# Minibinder design against a Nitrosomonadales phage tail assembly protein

This site poses a problem of mixed chemistry: small nonpolar side chains, aromatic rings, hydroxyls and charges share one surface, spread over helices, strands and loops. A binder has to cover the greasy parts without stranding the polar ones. The target is a phage tail assembly protein from Nitrosomonadales, possibly one domain of it, and the binder is a 63-residue, three-helix protein.

Target sequence: MAFKLAVSETYPHAVIVQLPGEKTPRKLELDFYRLSQAQLTDLSARSRAGEIDDKQFGREVVAGWSGKAVTDEAGDAIEFSASALEQLLEVYPVPASIVTAFYESIGGAKQKN

Starting binder: QSAEEAIAEYAGGNEILYAKLIMQMDNFVDYMRENYAPDASDEELREKFAEYLANRRKALEEQ

Backbone model:
Amino acid sequence: MAFKLAVSETYPHAVIVQLPGEKTPRKLELDFYRLSQAQLTDLSARSRAGEIDDKQFGREVVAGWSGKAVTDEAGDAIEFSASALEQLLEVYPVPASIVTAFYESIGGAKQKN
Amino acid sequence: QSAEEAIAEYAGGNEILYAKLIMQMDNFVDYMRENYAPDASDEELREKFAEYLANRRKALEEQ
Repeated sequence: MAFKLAVSETYPHAVIVQLPGEKTPRKLELDFYRLSQAQLTDLSARSRAGEIDDKQFGREVVAGWSGKAVTDEAGDAIEFSASALEQLLEVYPVPASIVTAFYESIGGAKQKN
Repeated sequence: QSAEEAIAEYAGGNEILYAKLIMQMDNFVDYMRENYAPDASDEELREKFAEYLANRRKALEEQ
């Protein structure tokens, strides 16, 4: 019944990535920034206007990841960094998948219909 | 059901998500023709995108 004022700056969300040629979608657990309404409006306007592409969108909404959310070929965890994020964003269709997942994460109540 | 109808159903009335998915489908068609299926028609590739979208929904439901 009580509503706690949300104070977390980030939140985890699963990004489902369907790589071409693979049968089963992969799950990518990322931490997203909890954007204010003003920040969300600005991001969406710039994206709609073509001022940012999906890679830049990803740079602006992904705050991090933890554990073995991202691993190298040997299965060892790759720690979050700007460089690691750039490598992740170069994998088609990860940037587009992040955009979709981000809007699902903020509009999830609508999707519960 | 057309691929656009599948996208509309997936977006559930979210206009921003719908617009993004339409753009993603167009990019997917170009990417797949260039890299995997040079002889595929637009219709075939749009149907493949809709299949991937259904796979995404199924994966989310099974978590």

All structures and binding outcomes here are computer predictions, not measurements. Each design is compared with the parent sequence, meaning the best one so far. Mutations are always in the binder.

Design 1. With tryptophan in place of Tyr10, aspartate in place of Met32 and lysine in place of Arg56, predicted affinity falls sharply. The variant cannot be placed reliably on the target. In the parent, Tyr10 hydrogen-bonds to target Glu104 and Met32 rests on target Pro20. Arg56 forms a salt bridge with Glu104, hydrogen-bonds to the backbone of target Ile16, and lies against Ile16 and Thr100. Lysine keeps the charge but offers fewer hydrogen bonds, and aspartate suits a proline ring poorly, so several causes are plausible.

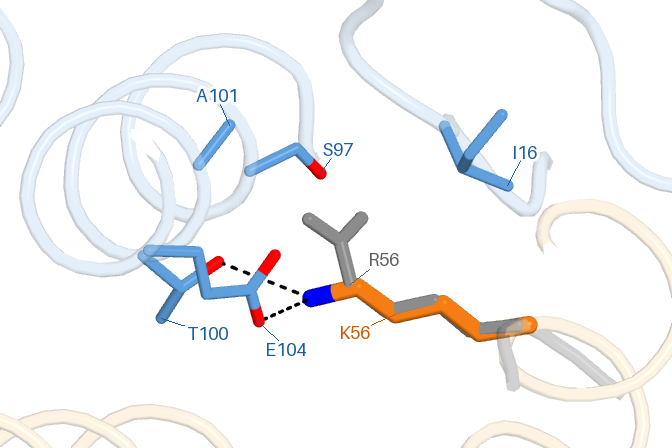
Lysine in place of Arg56 near target Ile16, Thr100 and Glu104, with the old side chain gray, the new one orange and target residues blue. Dashes in these pictures mark polar contacts in a single prediction; some don't hold up in repeat predictions, and the text doesn't count them.

Design 2. For this binder, leucine in place of both Met32 and Arg56 is predicted to hinder binding severely. No dependable bound structure emerges. Position 32 stays nonpolar, but leucine at 56 cannot pair with target Glu104, which makes it the likelier culprit.

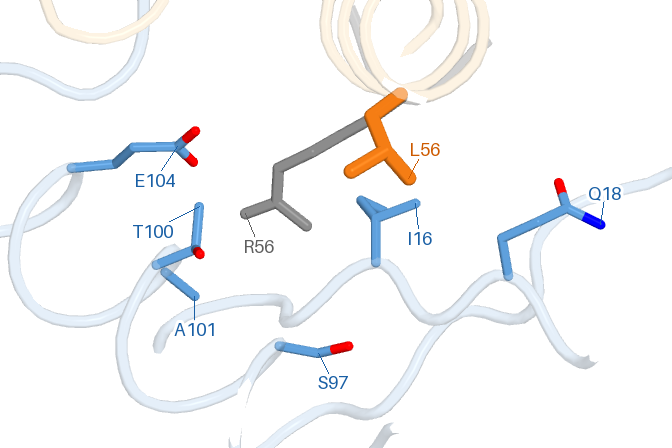
Leucine in place of Arg56 near target Ile16, Thr100 and Glu104.

Design 3. The variant with histidine in place of Tyr10 and lysine in place of Leu21 is predicted to bind far less favorably than the parent sequence. Its position is uncertain. Histidine may be too short to reach target Glu104. Leu21 only grazes target Thr100, so a charge there might instead disturb the binder's own packing.

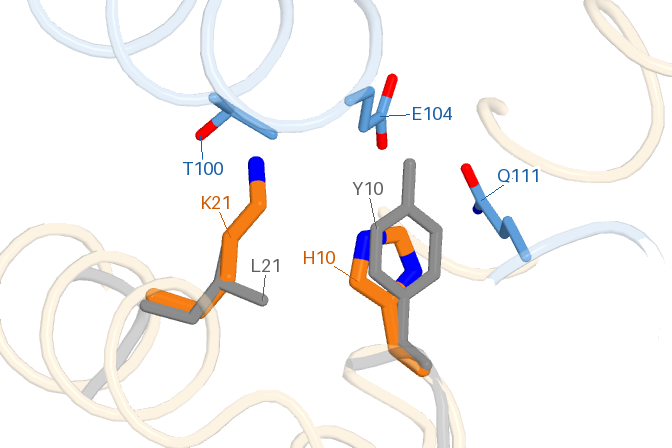
Histidine in place of Tyr10 and lysine in place of Leu21, overlaid on the earlier design's pose, with target Thr100, Glu104 and Gln111.

Design 4. With histidine in place of Lys20 and arginine in place of Met23, affinity is expected to rise greatly. Lys20, in the second helix, hydrogen-bonds to target Ser47 and touches Val99. Histidine instead nestles against target Ala96, Val99 and Thr100, hydrogen-bonding to Thr100 and to the Ala96 backbone, a partner that binder Gln24 loses. A compact polar ring seems well matched to these small residues. Arg23 adds a salt bridge to target Asp54 where methionine has no steady contact. Either mutation could drive the gain, and this becomes the parent sequence.

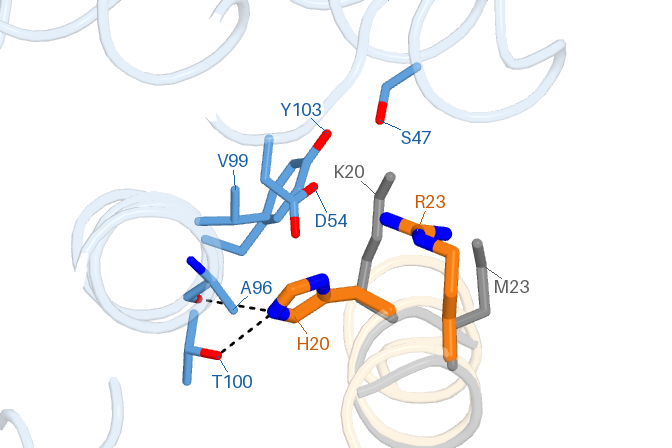
Histidine in place of Lys20 and arginine in place of Met23, with target Ser47, Asp54, Ala96, Val99 and Thr100.

Design 5. Tryptophan in place of Ala11, arginine in place of Asn55 and tyrosine in place of Arg56 are expected to hinder binding greatly. Trp11 reaches target Ala109, and Arg55 hydrogen-bonds to target Gln18 and the Lys23 backbone. Tyr56 still covers target Ile16 and Thr100, but the salt bridge and backbone hydrogen bond vanish, and binder Tyr10 also leaves Glu104. The new contacts apparently cannot compensate for abandoning that carboxylate.

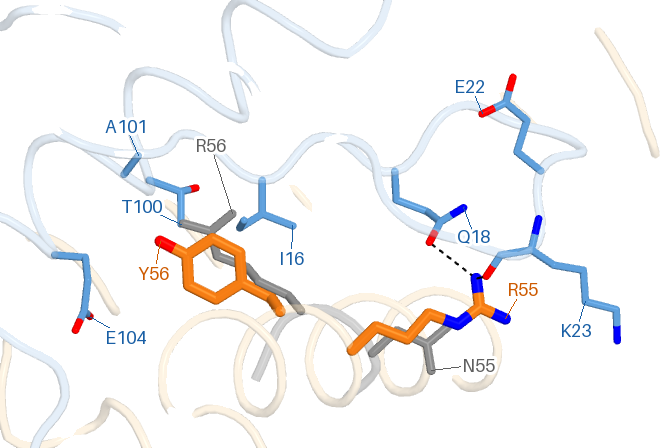
Tyrosine in place of Arg56 and arginine in place of Asn55, with target Ile16, Gln18, Lys23 and Glu104.

Design 6. The variant with phenylalanine in place of Leu17 and glutamate in place of Ala59 is computed to bind much less favorably. It settles into no clear orientation. Leu17 sits on target Thr100 and Ala59 on target Ile16, so a ring may crowd the first spot and a charge may be unwelcome at the second.

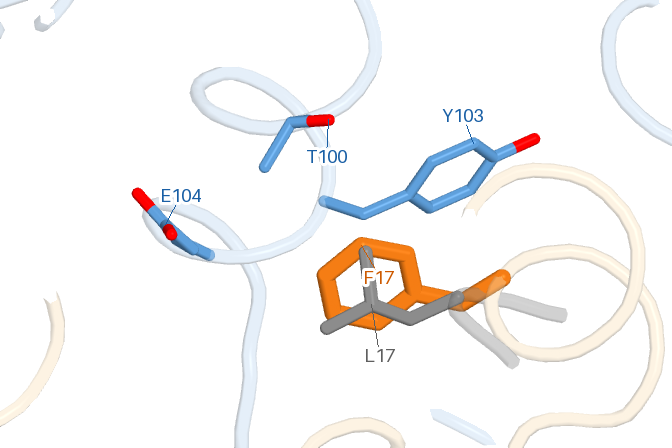
Phenylalanine in place of Leu17 near target Thr100, Tyr103 and Glu104.

Design 7. With arginine in place of Asn27 and glutamine in place of Arg57, predicted affinity drops steeply. Both original residues make little contact, whereas Arg27 pairs with target Asp54 and Gln57 touches target Lys110. However, binder His20 leaves target Ala96 for Tyr103, and Met32 leaves target Pro20. The added salt bridge may come at the price of a poorer overall fit.

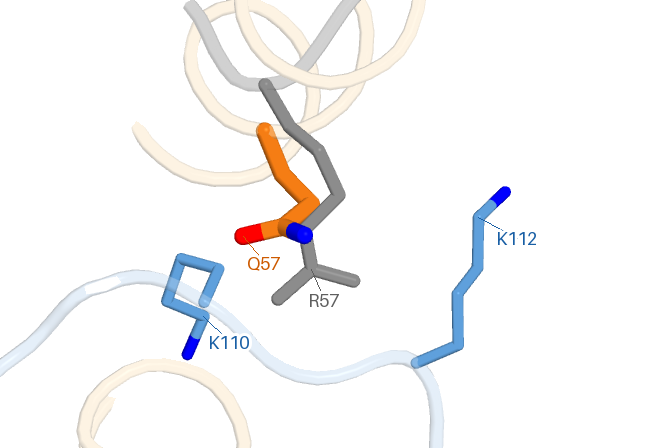
Glutamine in place of Arg57 near target Lys110 and Lys112.

Design 8. Threonine in place of Leu17, glutamine in place of Phe28 and leucine in place of Tyr31 are predicted to hinder binding badly. The complex is poorly defined. Threonine offers less nonpolar surface to target Thr100, and two rings near target Tyr92 disappear. Phe28 scarcely meets the target and may mainly support the binder's fold.

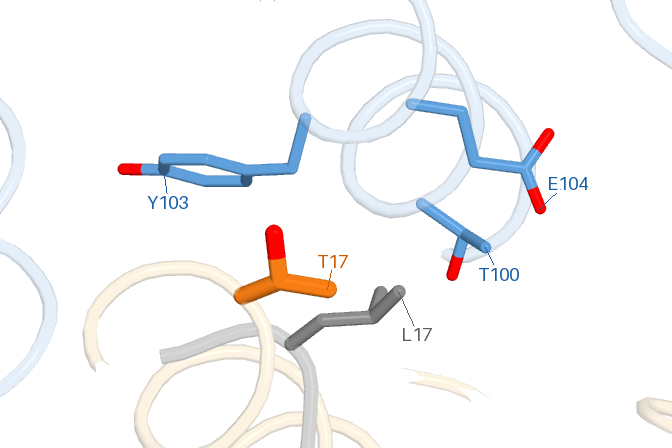
Threonine in place of Leu17 near target Thr100, Tyr103 and Glu104.

Design 9. In the modelled complex, the variant with leucine in place of Gly12 and lysine in place of Tyr52 binds far less favorably. Leu12 gains contact with target Lys110, and Lys52 keeps tyrosine's contact with target Gln18 while adding a hydrogen bond through its own backbone. These contacts do not explain the loss, though the binder's loop may need glycine's flexibility.

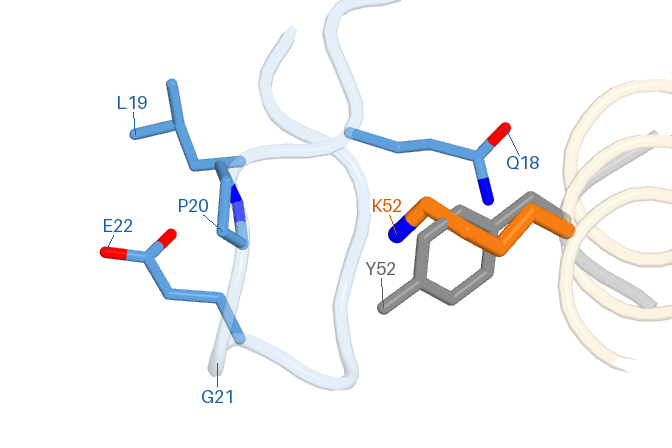
Lysine in place of Tyr52 near target Gln18, Pro20 and Glu22.

Design 10. With arginine in place of His20, methionine in place of Tyr52 and glycine in place of Ala59, affinity is expected to decrease sharply. No binding mode stands out. Long, flexible arginine is unlikely to copy histidine's fit against target Ala96 and Thr100. Methionine removes the ring beside target Gln18, while glycine removes the methyl on target Ile16 and tends to destabilize helices.

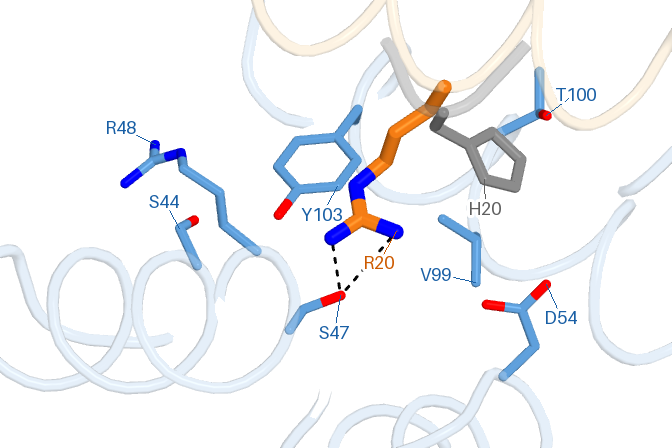
Arginine in place of His20 near target Ser47, Asp54, Val99 and Thr100.

Design 11. Leucine in place of Ile16, with valine in place of Lys48, is predicted to help binding. Leu16 keeps isoleucine's contact with target Tyr103 and also reaches Ser44. Nearby, binder Asn14 gains a hydrogen bond to the Tyr103 backbone, and Leu17 extends onto Tyr103 and Glu104. Position 48 has no steady target contact either way, so leucine's different branching is the likelier cause. Both mutations enter the parent sequence.

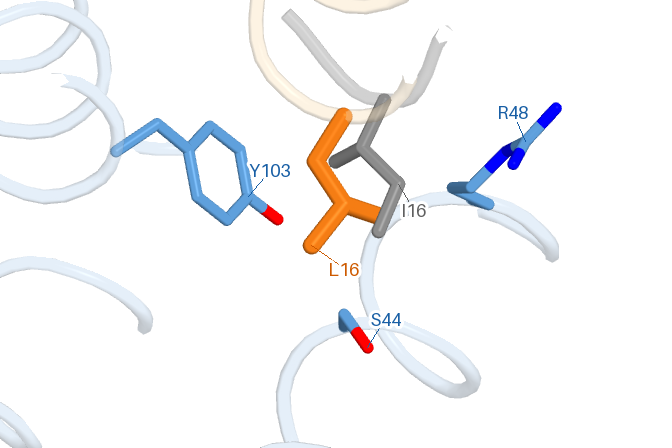
Leucine in place of binder Ile16 near target Ser44, Arg48 and Tyr103.

Design 12. The variant with tryptophan in place of Tyr31, glutamate in place of Tyr36 and isoleucine in place of Tyr52 is computed to bind about as favorably as the parent sequence. The larger Trp31 adds target Pro20 to its Tyr92 contact, but positions 32 and 36 both lose Pro20, so the effects may cancel. Ile52 still lies against target Gln18. The parent is retained.

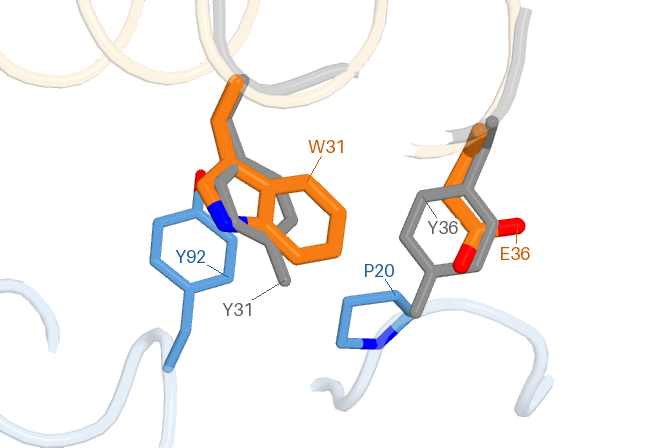
Tryptophan in place of Tyr31 and glutamate in place of Tyr36, with target Pro20 and Tyr92.

Design 13. With tyrosine in place of Leu17 and asparagine in place of Arg57, predicted affinity falls greatly. The binder's placement becomes unreliable. Arg57 only brushes target Asn113, whereas Leu17 fits against target Thr100, Tyr103 and Glu104. As with phenylalanine, the ring may be the wrong shape for this space.

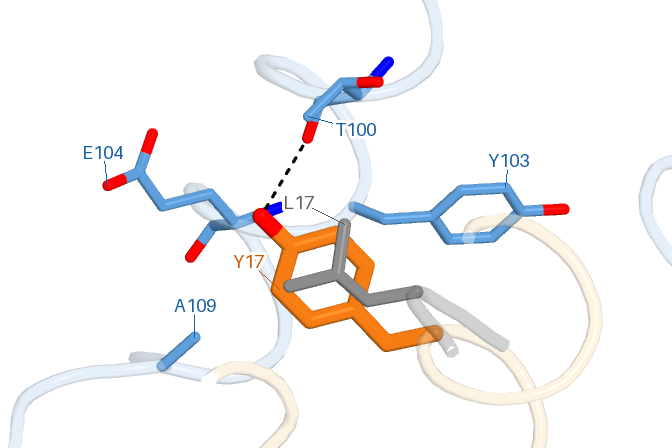
Tyrosine in place of Leu17 near target Thr100, Tyr103 and Glu104.

Design 14. Aspartate in place of Gln24, tryptophan in place of Tyr31 and methionine in place of Ala37 are expected to help binding. Trp31 again spans target Pro20 and Tyr92, this time with binder Tyr36 present and reaching target Gly21. Binder Asn55 gains a hydrogen bond to target Gln18. The shorter Asp24 largely withdraws from target Ala96 and Thr100, and Met37 makes no steady contact. Fuller coverage of the proline loop may explain the gain. All three mutations are carried forward.

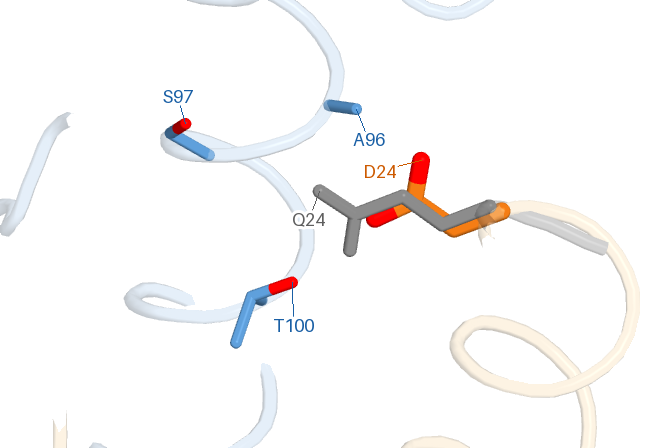
Aspartate in place of Gln24 near target Ala96, Ser97 and Thr100.

Design 15. The variant with leucine in place of Arg23 and glutamine in place of Asp24 is predicted to bind less favorably than the parent sequence. Gln24 recovers its Ala96 contact and Thr100 hydrogen bond on the target. In this parent, Arg23 hydrogen-bonds to the side chain and backbone of target Ser47, which leucine cannot do. Binder Asn55 also loses its bond to target Gln18. These losses seem to outweigh the recovery.

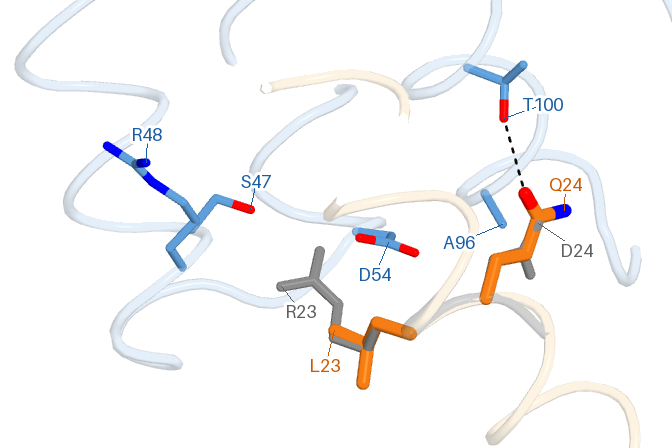
Glutamine in place of Asp24 and leucine in place of Arg23, with target Ser47, Asp54, Ala96 and Thr100.

Design 16. With histidine in place of Tyr10 and isoleucine in place of Ala11, affinity is expected to decrease steeply. His10 gives up target Glu104 and merely skims Ala109, while Ile11, like alanine, finds no steady partner. This again suggests that tyrosine's reach and hydroxyl matter.

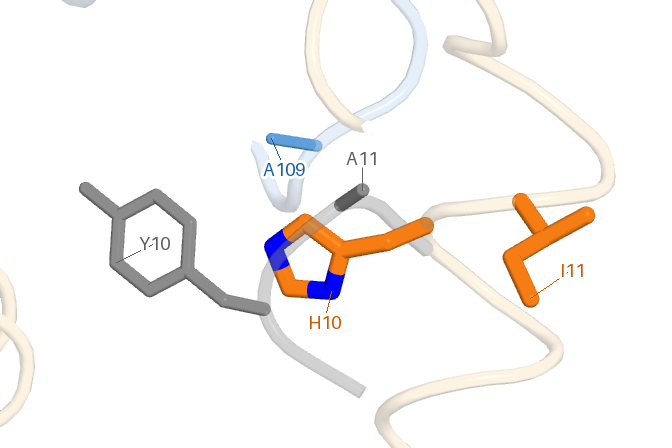
Histidine in place of Tyr10 and isoleucine in place of Ala11 near target Ala109, with the old binder overlaid on the new pose.

Design 14 is the best overall, with a confidently modelled interface and far better predicted binding than the start. It combines the mutations of designs 4, 11 and 14.

Final binder: QSAEEAIAEYAGGNELLYAHLIRDMDNFVDWMRENYMPDASDEELREVFAEYLANRRKALEEQ

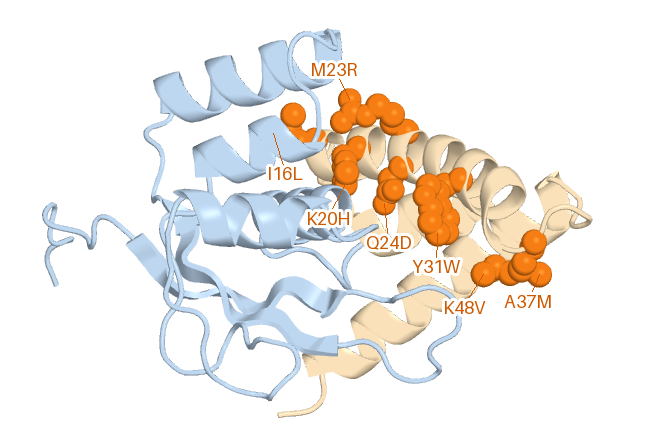
The final complex, with the target pale blue, the binder pale orange and side chains that differ from the start as orange spheres.

The predictions favor a binder that grips the target helix running from Ala96 to Glu104, though mutations come in groups and individual roles remain inferred. On the binder, that means tyrosine at 10 and arginine at 56 to satisfy target Glu104, histidine at 20 against Ala96, Val99 and Thr100, and leucines at 16 and 17 against Tyr103. Around this center, they favor arginine at 23 toward target Ser47 or Asp54, tryptophan at 31 with Met32 and Tyr36 over target Pro20, and nonpolar Ala59 and Leu60 on target Ile16. They disfavor aromatic or small polar residues at 17, replacing either partner of Glu104, and adding peripheral contacts at the expense of central ones.